Student: The target is a DUF1287 domain-containing protein: MTIITTAQGFSEKLSNAGILISHDYVVYDGSYRKIDYPNGDVPPHIGVCTDVIIRAYRKVGIDLQKDMHLDIKANVDKYWKVKRPNTDIDHRRVSNMHVFFKRKGKVLPITTNPNDYKPGDIVCWKLGTLDHVGLVVDRKSSDGKRYLVVHNIGSGQNIDDFLFSARIVGHYTYQ

The starting design is a 75-residue minibinder: MEEELEKIDFIISTGPPPKSEEEAKEKAKKILKELGIEDEDVEYYFIKRANGNILVILIKKDGKSKPIVPIVFKN

Where do they meet?

Tutor: The binder's opening loop lies across target Tyr28, Gly30 and Arg93, while binder residues 47 to 50 run alongside target Asn158 to Phe162. All structures and binding outcomes here are computed, not measured. Each round alters the incumbent, the best design so far.

Student: Binder Ile47 rests against target Asp160 and Phe162. What does Ile47 to Glu do?

Tutor: Predicted binding is much weaker, with no reliable pose. Placing a carboxylate beside target Asp160 probably causes repulsion.

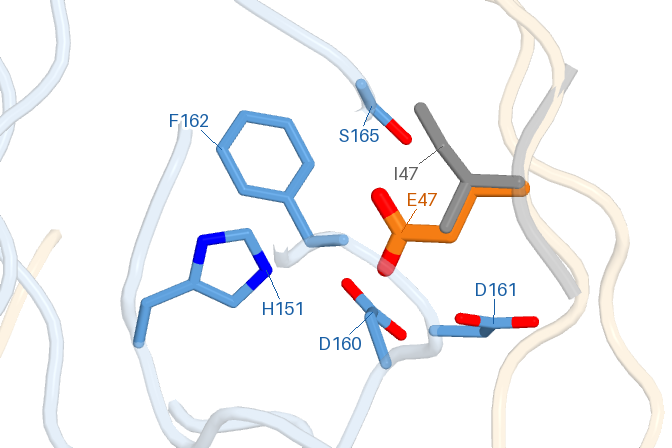
Ile47 to Glu, with the old side chain gray, the new one orange, and target residues including Asp160 and Phe162 blue. Only one of the repeated predictions is pictured each time, with dashes for its possible hydrogen bonds; only those that persist from model to model count as bonds in the text.

Student: And Glu4 to Tyr? The glutamate only grazes target Gly30, Tyr32, Ile89 and Arg93.

Tutor: The design is far less likely to bind, by the model, and has no convincing placement. Those faint contacts don't explain why.

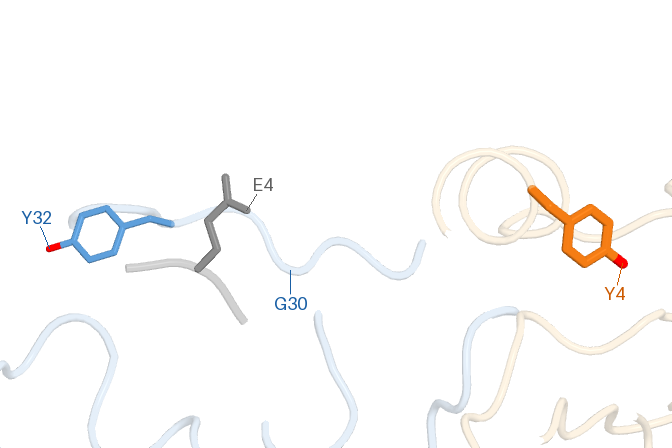
Glu4 to Tyr near target Gly30 and Tyr32.

Student: What about Glu4 to Gln, Ser65 to Tyr and Pro67 to Ile? Binder Ser65 brushes target Thr129, and Pro67 leans on target Leu130.

Tutor: Predicted binding falls sharply, leaving the pose uncertain. Losing proline might loosen its loop, but no single replacement can be blamed.

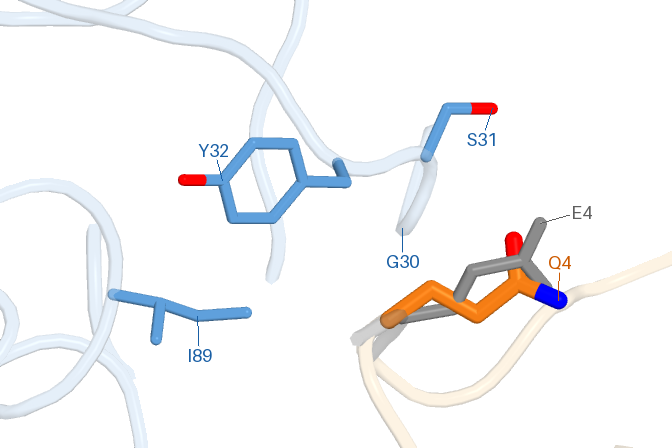
Glu4 to Gln near target Gly30, Ser31, Tyr32 and Ile89.

Student: Binder Val72 just reaches target Ser155. How does Val72 to Met fare?

Tutor: Predicted binding is weaker. Methionine makes the same marginal contact, while binder Ala50 loses its backbone hydrogen bond with target Ile159, which may account for the cost.

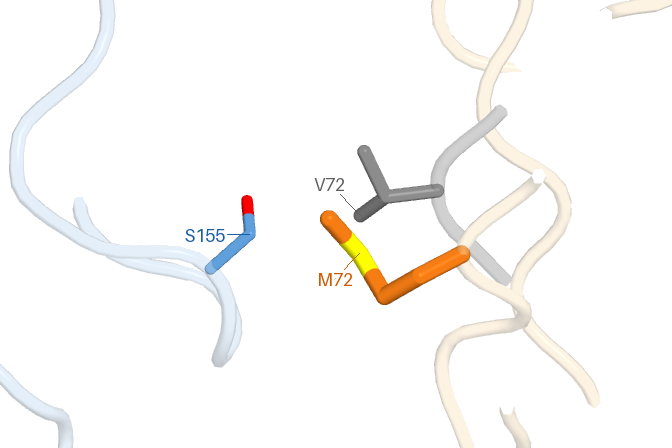
Val72 to Met beside target Ser155.

Student: Binder Leu5 nestles among target Gly30, Val48, Ile89, Arg92 and Arg93, bonding backbone to backbone with Gly30. Binder Asn51 skims target Asn158. What of Leu5 to Tyr with Asn51 to Ser?

Tutor: The model finds binding much less likely and settles on no pose. Tyrosine may be too bulky for that niche, though its effect isn't isolated.

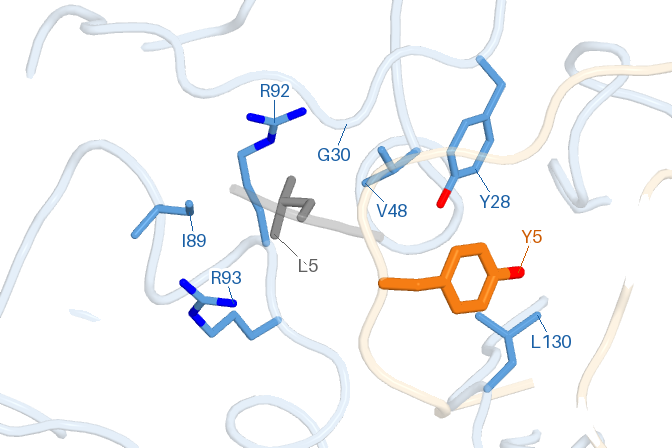
Leu5 to Tyr among target residues including Val48, Ile89, Arg92 and Arg93.

Student: Take Glu2 to Lys, Glu6 to Arg and Asn51 to Phe. Binder Glu2 touches target Tyr32, while Glu6 touches target Leu130 and hydrogen bonds through its backbone to target Tyr28.

Tutor: Predicted binding is far weaker, without a dependable pose. Two new positive charges might disfavor a loop lying near target Arg92 and Arg93, but the phenylalanine could also matter.

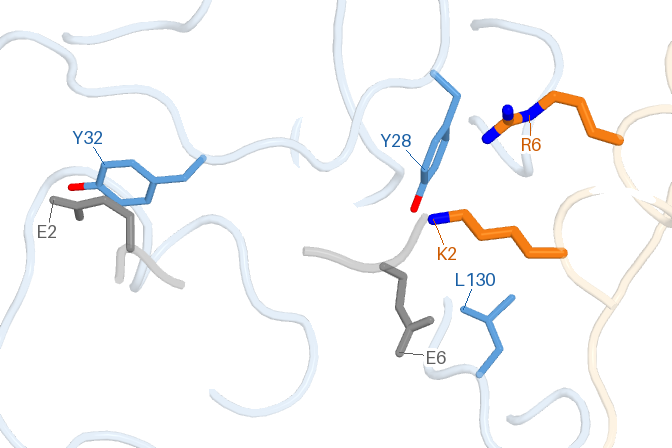
Glu6 to Arg and Glu2 to Lys with target Tyr28, Tyr32 and Leu130.

Student: And Glu6 to Met alone?

Tutor: Binding is less likely, by the model. Methionine keeps both contacts, but binder Glu3 loses its salt bridge to target Arg93, suggesting a disturbance along the loop.

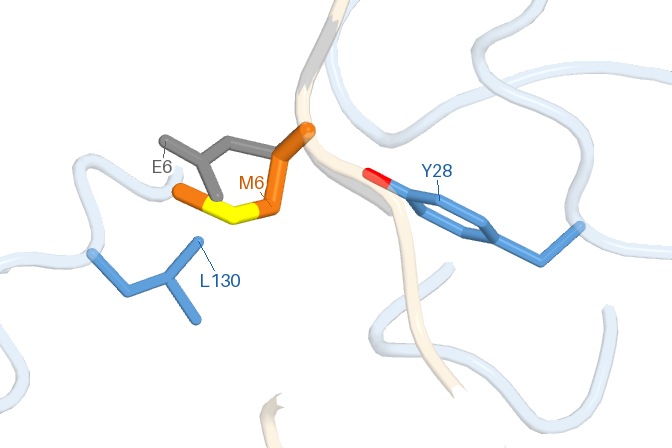
Glu6 to Met beside target Tyr28 and Leu130.

Student: What about Tyr45 to Leu with Ile47 to His? The tyrosine grazes target Ser165, and the isoleucine meets target Asp160 and Phe162.

Tutor: The pair weakens predicted binding. Leu45 only brushes target Leu127 and Ser165. His47 contacts target Phe162 and hydrogen bonds to Ser165, a gain that perhaps fails to repay partly burying a polar ring. Either replacement could be responsible.

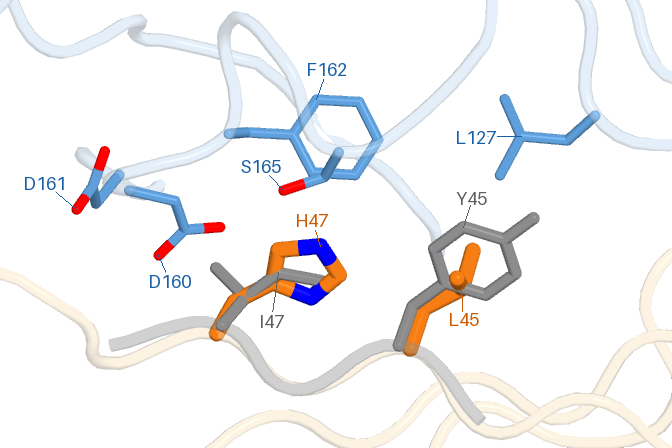
Ile47 to His and Tyr45 to Leu near target Leu127, Asp160, Phe162 and Ser165.

Student: Back in the niche by target Val48 and Ile89, what does Leu5 to Gln do?

Tutor: Predicted binding is about unchanged, so the starting design remains the incumbent. Glutamine merely skims target Gly30 and Ser31, and binder Glu6 loses its contacts. New contacts from binder Gly63 to target Thr129 and binder Pro70 to target Gly154 may compensate.

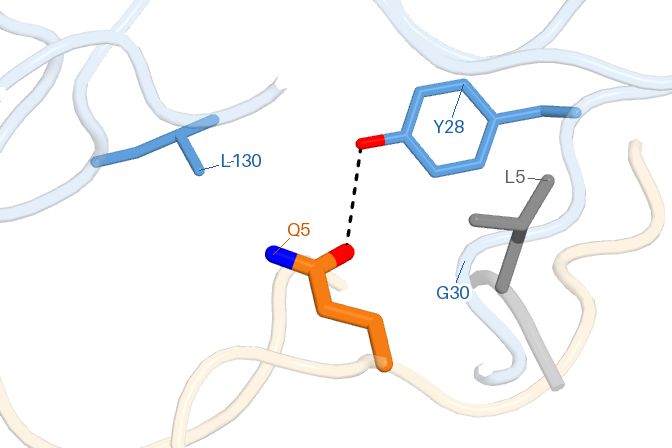
Leu5 to Gln with target Tyr28, Gly30 and Leu130.

Student: Suppose Glu4 to Tyr comes with Phe10 to Asp. The phenylalanine lies against target Gly154 and Ser155.

Tutor: Predicted binding is weaker than the incumbent's. The binder sits differently, and neither new residue keeps a lasting contact, so the cause is hard to assign.

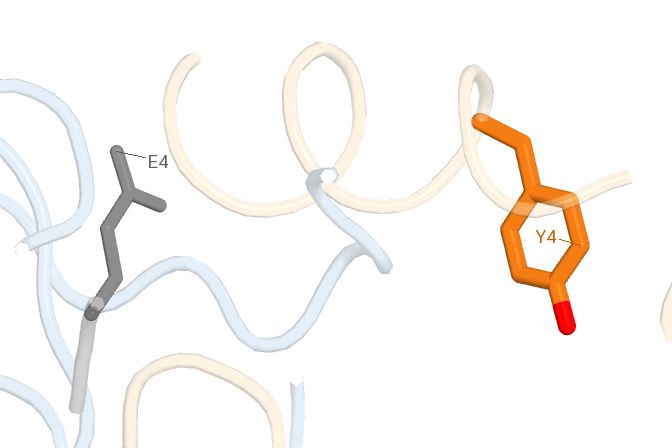
Glu4 to Tyr, with no target residue near enough to draw.

Student: Binder Ile57 presses on target Ile153. What follows from Ile57 to Ala?

Tutor: The model makes binding far less likely. Alanine has no stable contact, binder Phe10 leaves target Gly154, and binder Ala50 loses its bond to target Ile159. The larger hydrophobic side chain probably supports the surrounding interface.

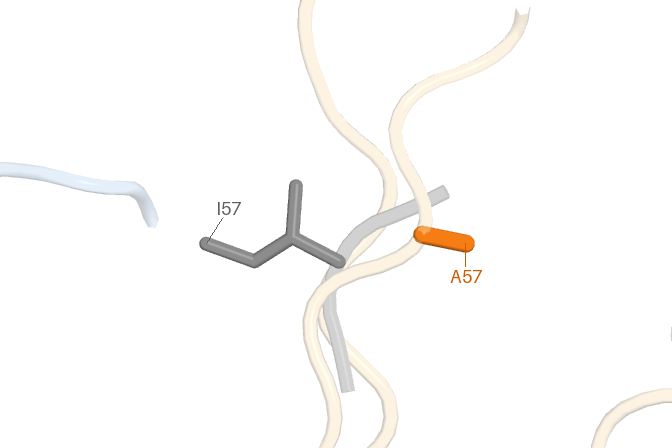
Ile57 to Ala, with no target residue in drawing range.

Student: Consider Glu2 to Met, Glu6 to Pro and Glu38 to Asp. Glu2 touches target Tyr32, Glu6 meets target Tyr28 and Leu130, and Glu38 has no regular partner on the target.

Tutor: Predicted binding is stronger, and all three enter the new incumbent. Met2 grazes target Arg93, Pro6 keeps the old contacts, and Asp38 stays unengaged. Binder Glu3 gains target Tyr32, and binder Ile8 gains target Ile153. Proline may preshape the loop, but the credit can't be divided.

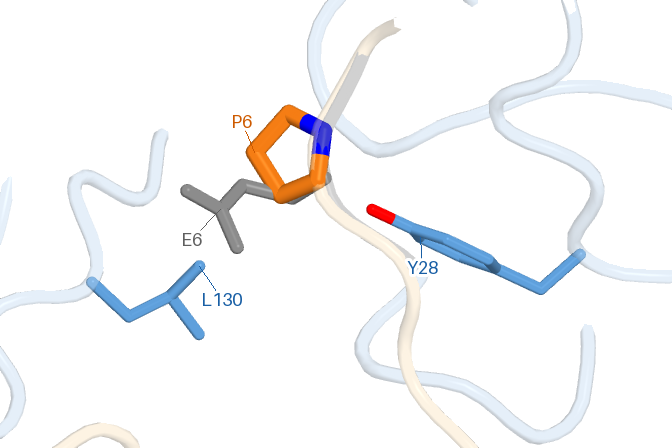
Glu6 to Pro beside target Tyr28 and Leu130.

Student: Then Pro6 to Lys with Phe10 to Leu? Pro6 holds target Tyr28 and Leu130, and Phe10 covers target Gly154 and Ser155.

Tutor: Binding is about as likely, by the model, and the incumbent stays. The pose shifts: Lys6 only brushes target Tyr28, Asp29 and Gly30, while Leu10 retains Ser155. Fresh packing, including binder Tyr45 on target Leu127, may offset the loop's losses.

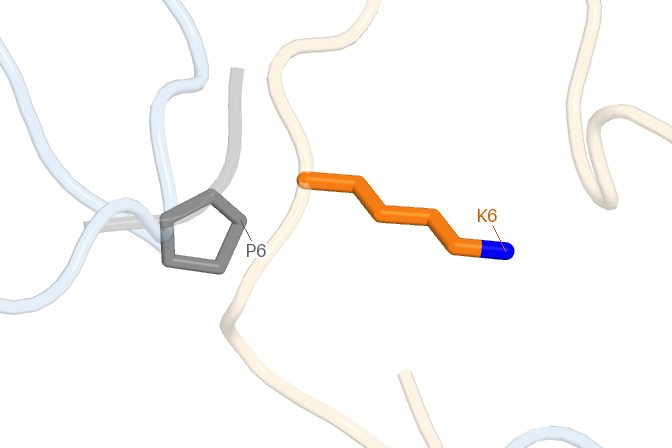
Pro6 to Lys, with no target residue close enough to show.

Student: Binder Ile8 touches target Tyr28, Leu130, Ile153 and Gly154. What about Ile8 to Val?

Tutor: That weakens predicted binding. Valine, one carbon smaller, keeps Tyr28 and Gly154 but misses the other two. Backbone hydrogen bonds from binder Pro6 to target Tyr28, and from binder Ser65 and Lys66 to target Thr129, also disappear. Isoleucine's extra bulk may help seat the loop.

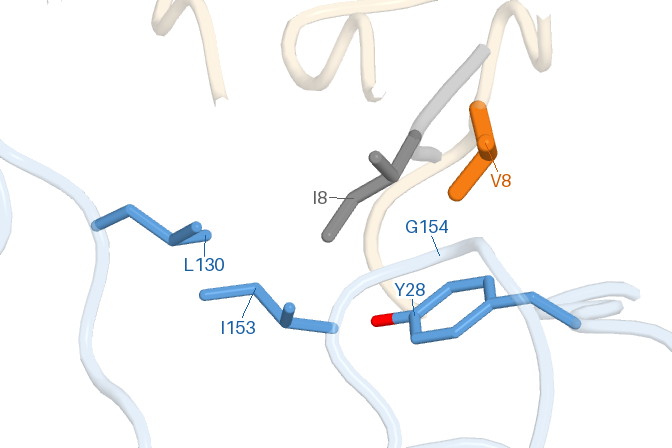
Ile8 to Val among target Tyr28, Leu130, Ile153 and Gly154.

Student: And Pro6 to Leu, again at target Tyr28 and Leu130?

Tutor: Predicted binding holds about level, so proline stays. Leucine preserves both contacts, while packing elsewhere is both gained and lost. Proline's ring therefore seems dispensable.

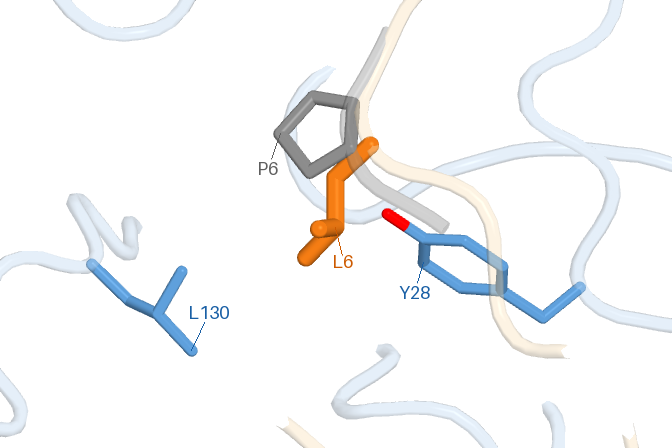
Pro6 to Leu beside target Tyr28 and Leu130.

Student: In this incumbent, binder Ser65 shares a backbone hydrogen bond with target Thr129. What does Ser65 to Asn do?

Tutor: The design is more likely to bind, by the model, and becomes the incumbent. Asn65 itself has no persistent target contact. However, binder Lys7 now meets target Gly30, binder Glu43 bonds to the backbone of target Gly128, and binder Tyr45 reaches target Leu127, although binder Ile8 and Phe10 lose some packing. The benefit looks indirect, perhaps through a changed loop shape.

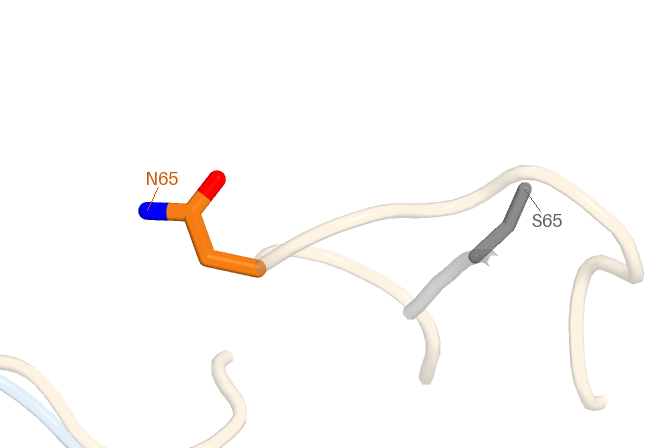
Ser65 to Asn, with no target residue near enough to appear.

Student: What about Lys7 to Glu with Ile47 to Ala? The lysine touches target Gly30, and the isoleucine still meets target Asp160 and Phe162.

Tutor: Predicted binding strengthens, and both are kept. Glu7 hydrogen bonds to the backbones of target Gly30 and Ser31, which may outweigh repulsion from nearby target Asp29. Ala47 retains target Phe162, binder Ile57 joins it there, and the backbone of binder Phe46 bonds to target Ser165. Alanine might let the strand settle closer, though neither replacement appears alone.

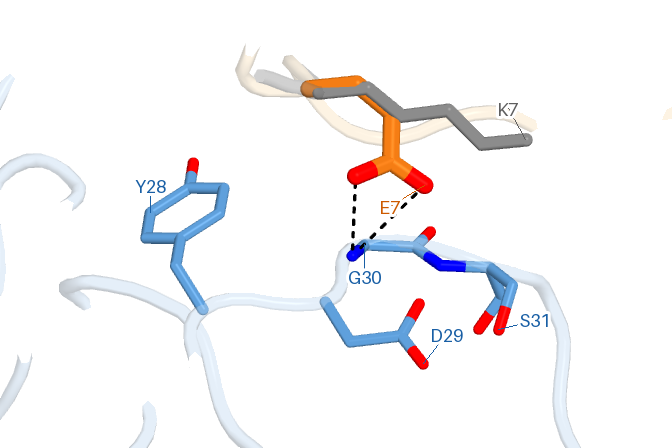
Lys7 to Glu near target Tyr28, Asp29, Gly30 and Ser31.

Student: Which design is best overall?

Tutor: The incumbent from that round: MMEELPEIDFIISTGPPPKSEEEAKEKAKKILKELGIDDEDVEYYFAKRANGNILVILIKKDGKNKPIVPIVFKN

It carries Glu2 to Met, Glu6 to Pro, Lys7 to Glu, Glu38 to Asp, Ile47 to Ala and Ser65 to Asn. Its predicted binding is much stronger than the starting design's, and its interface is modelled with confidence.

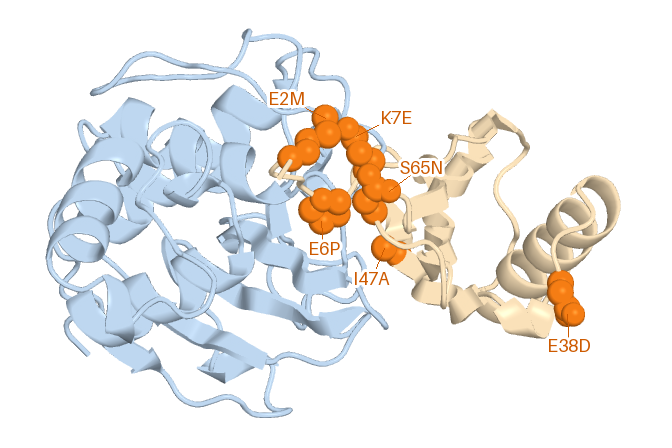
The final complex, with the target pale blue, the binder pale orange and side chains differing from the start as orange spheres.

Student: So what does this target want from a binder?

Tutor: The predictions favor a loop and a strand, backed by hydrophobic packing. In the binder's loop, acidic Glu3 pairs with target Arg93, and Leu5 sits by target Val48 and Ile89, though glutamine is tolerated. Proline or leucine suits position 6, Glu7 offers hydrogen bonds to the target backbone, and position 8 prefers isoleucine to valine.

Along the strand, binder Lys48 and Ala50 pair backbones with target Asp161 and Ile159, and binder Arg49 forms a salt bridge with target Asp160, although no round varies those three. Binder Tyr45, Ala47, Ile57 and Ile59 supply nonpolar surface for target Leu127, Ile153 and Phe162.

The predictions disfavor glutamate at binder position 47, alanine at 57, tyrosine at 4, and methionine at 6 or 72. Less certainly, since these come only in combinations, they discourage tyrosine at 5 and positive charges at both 2 and 6.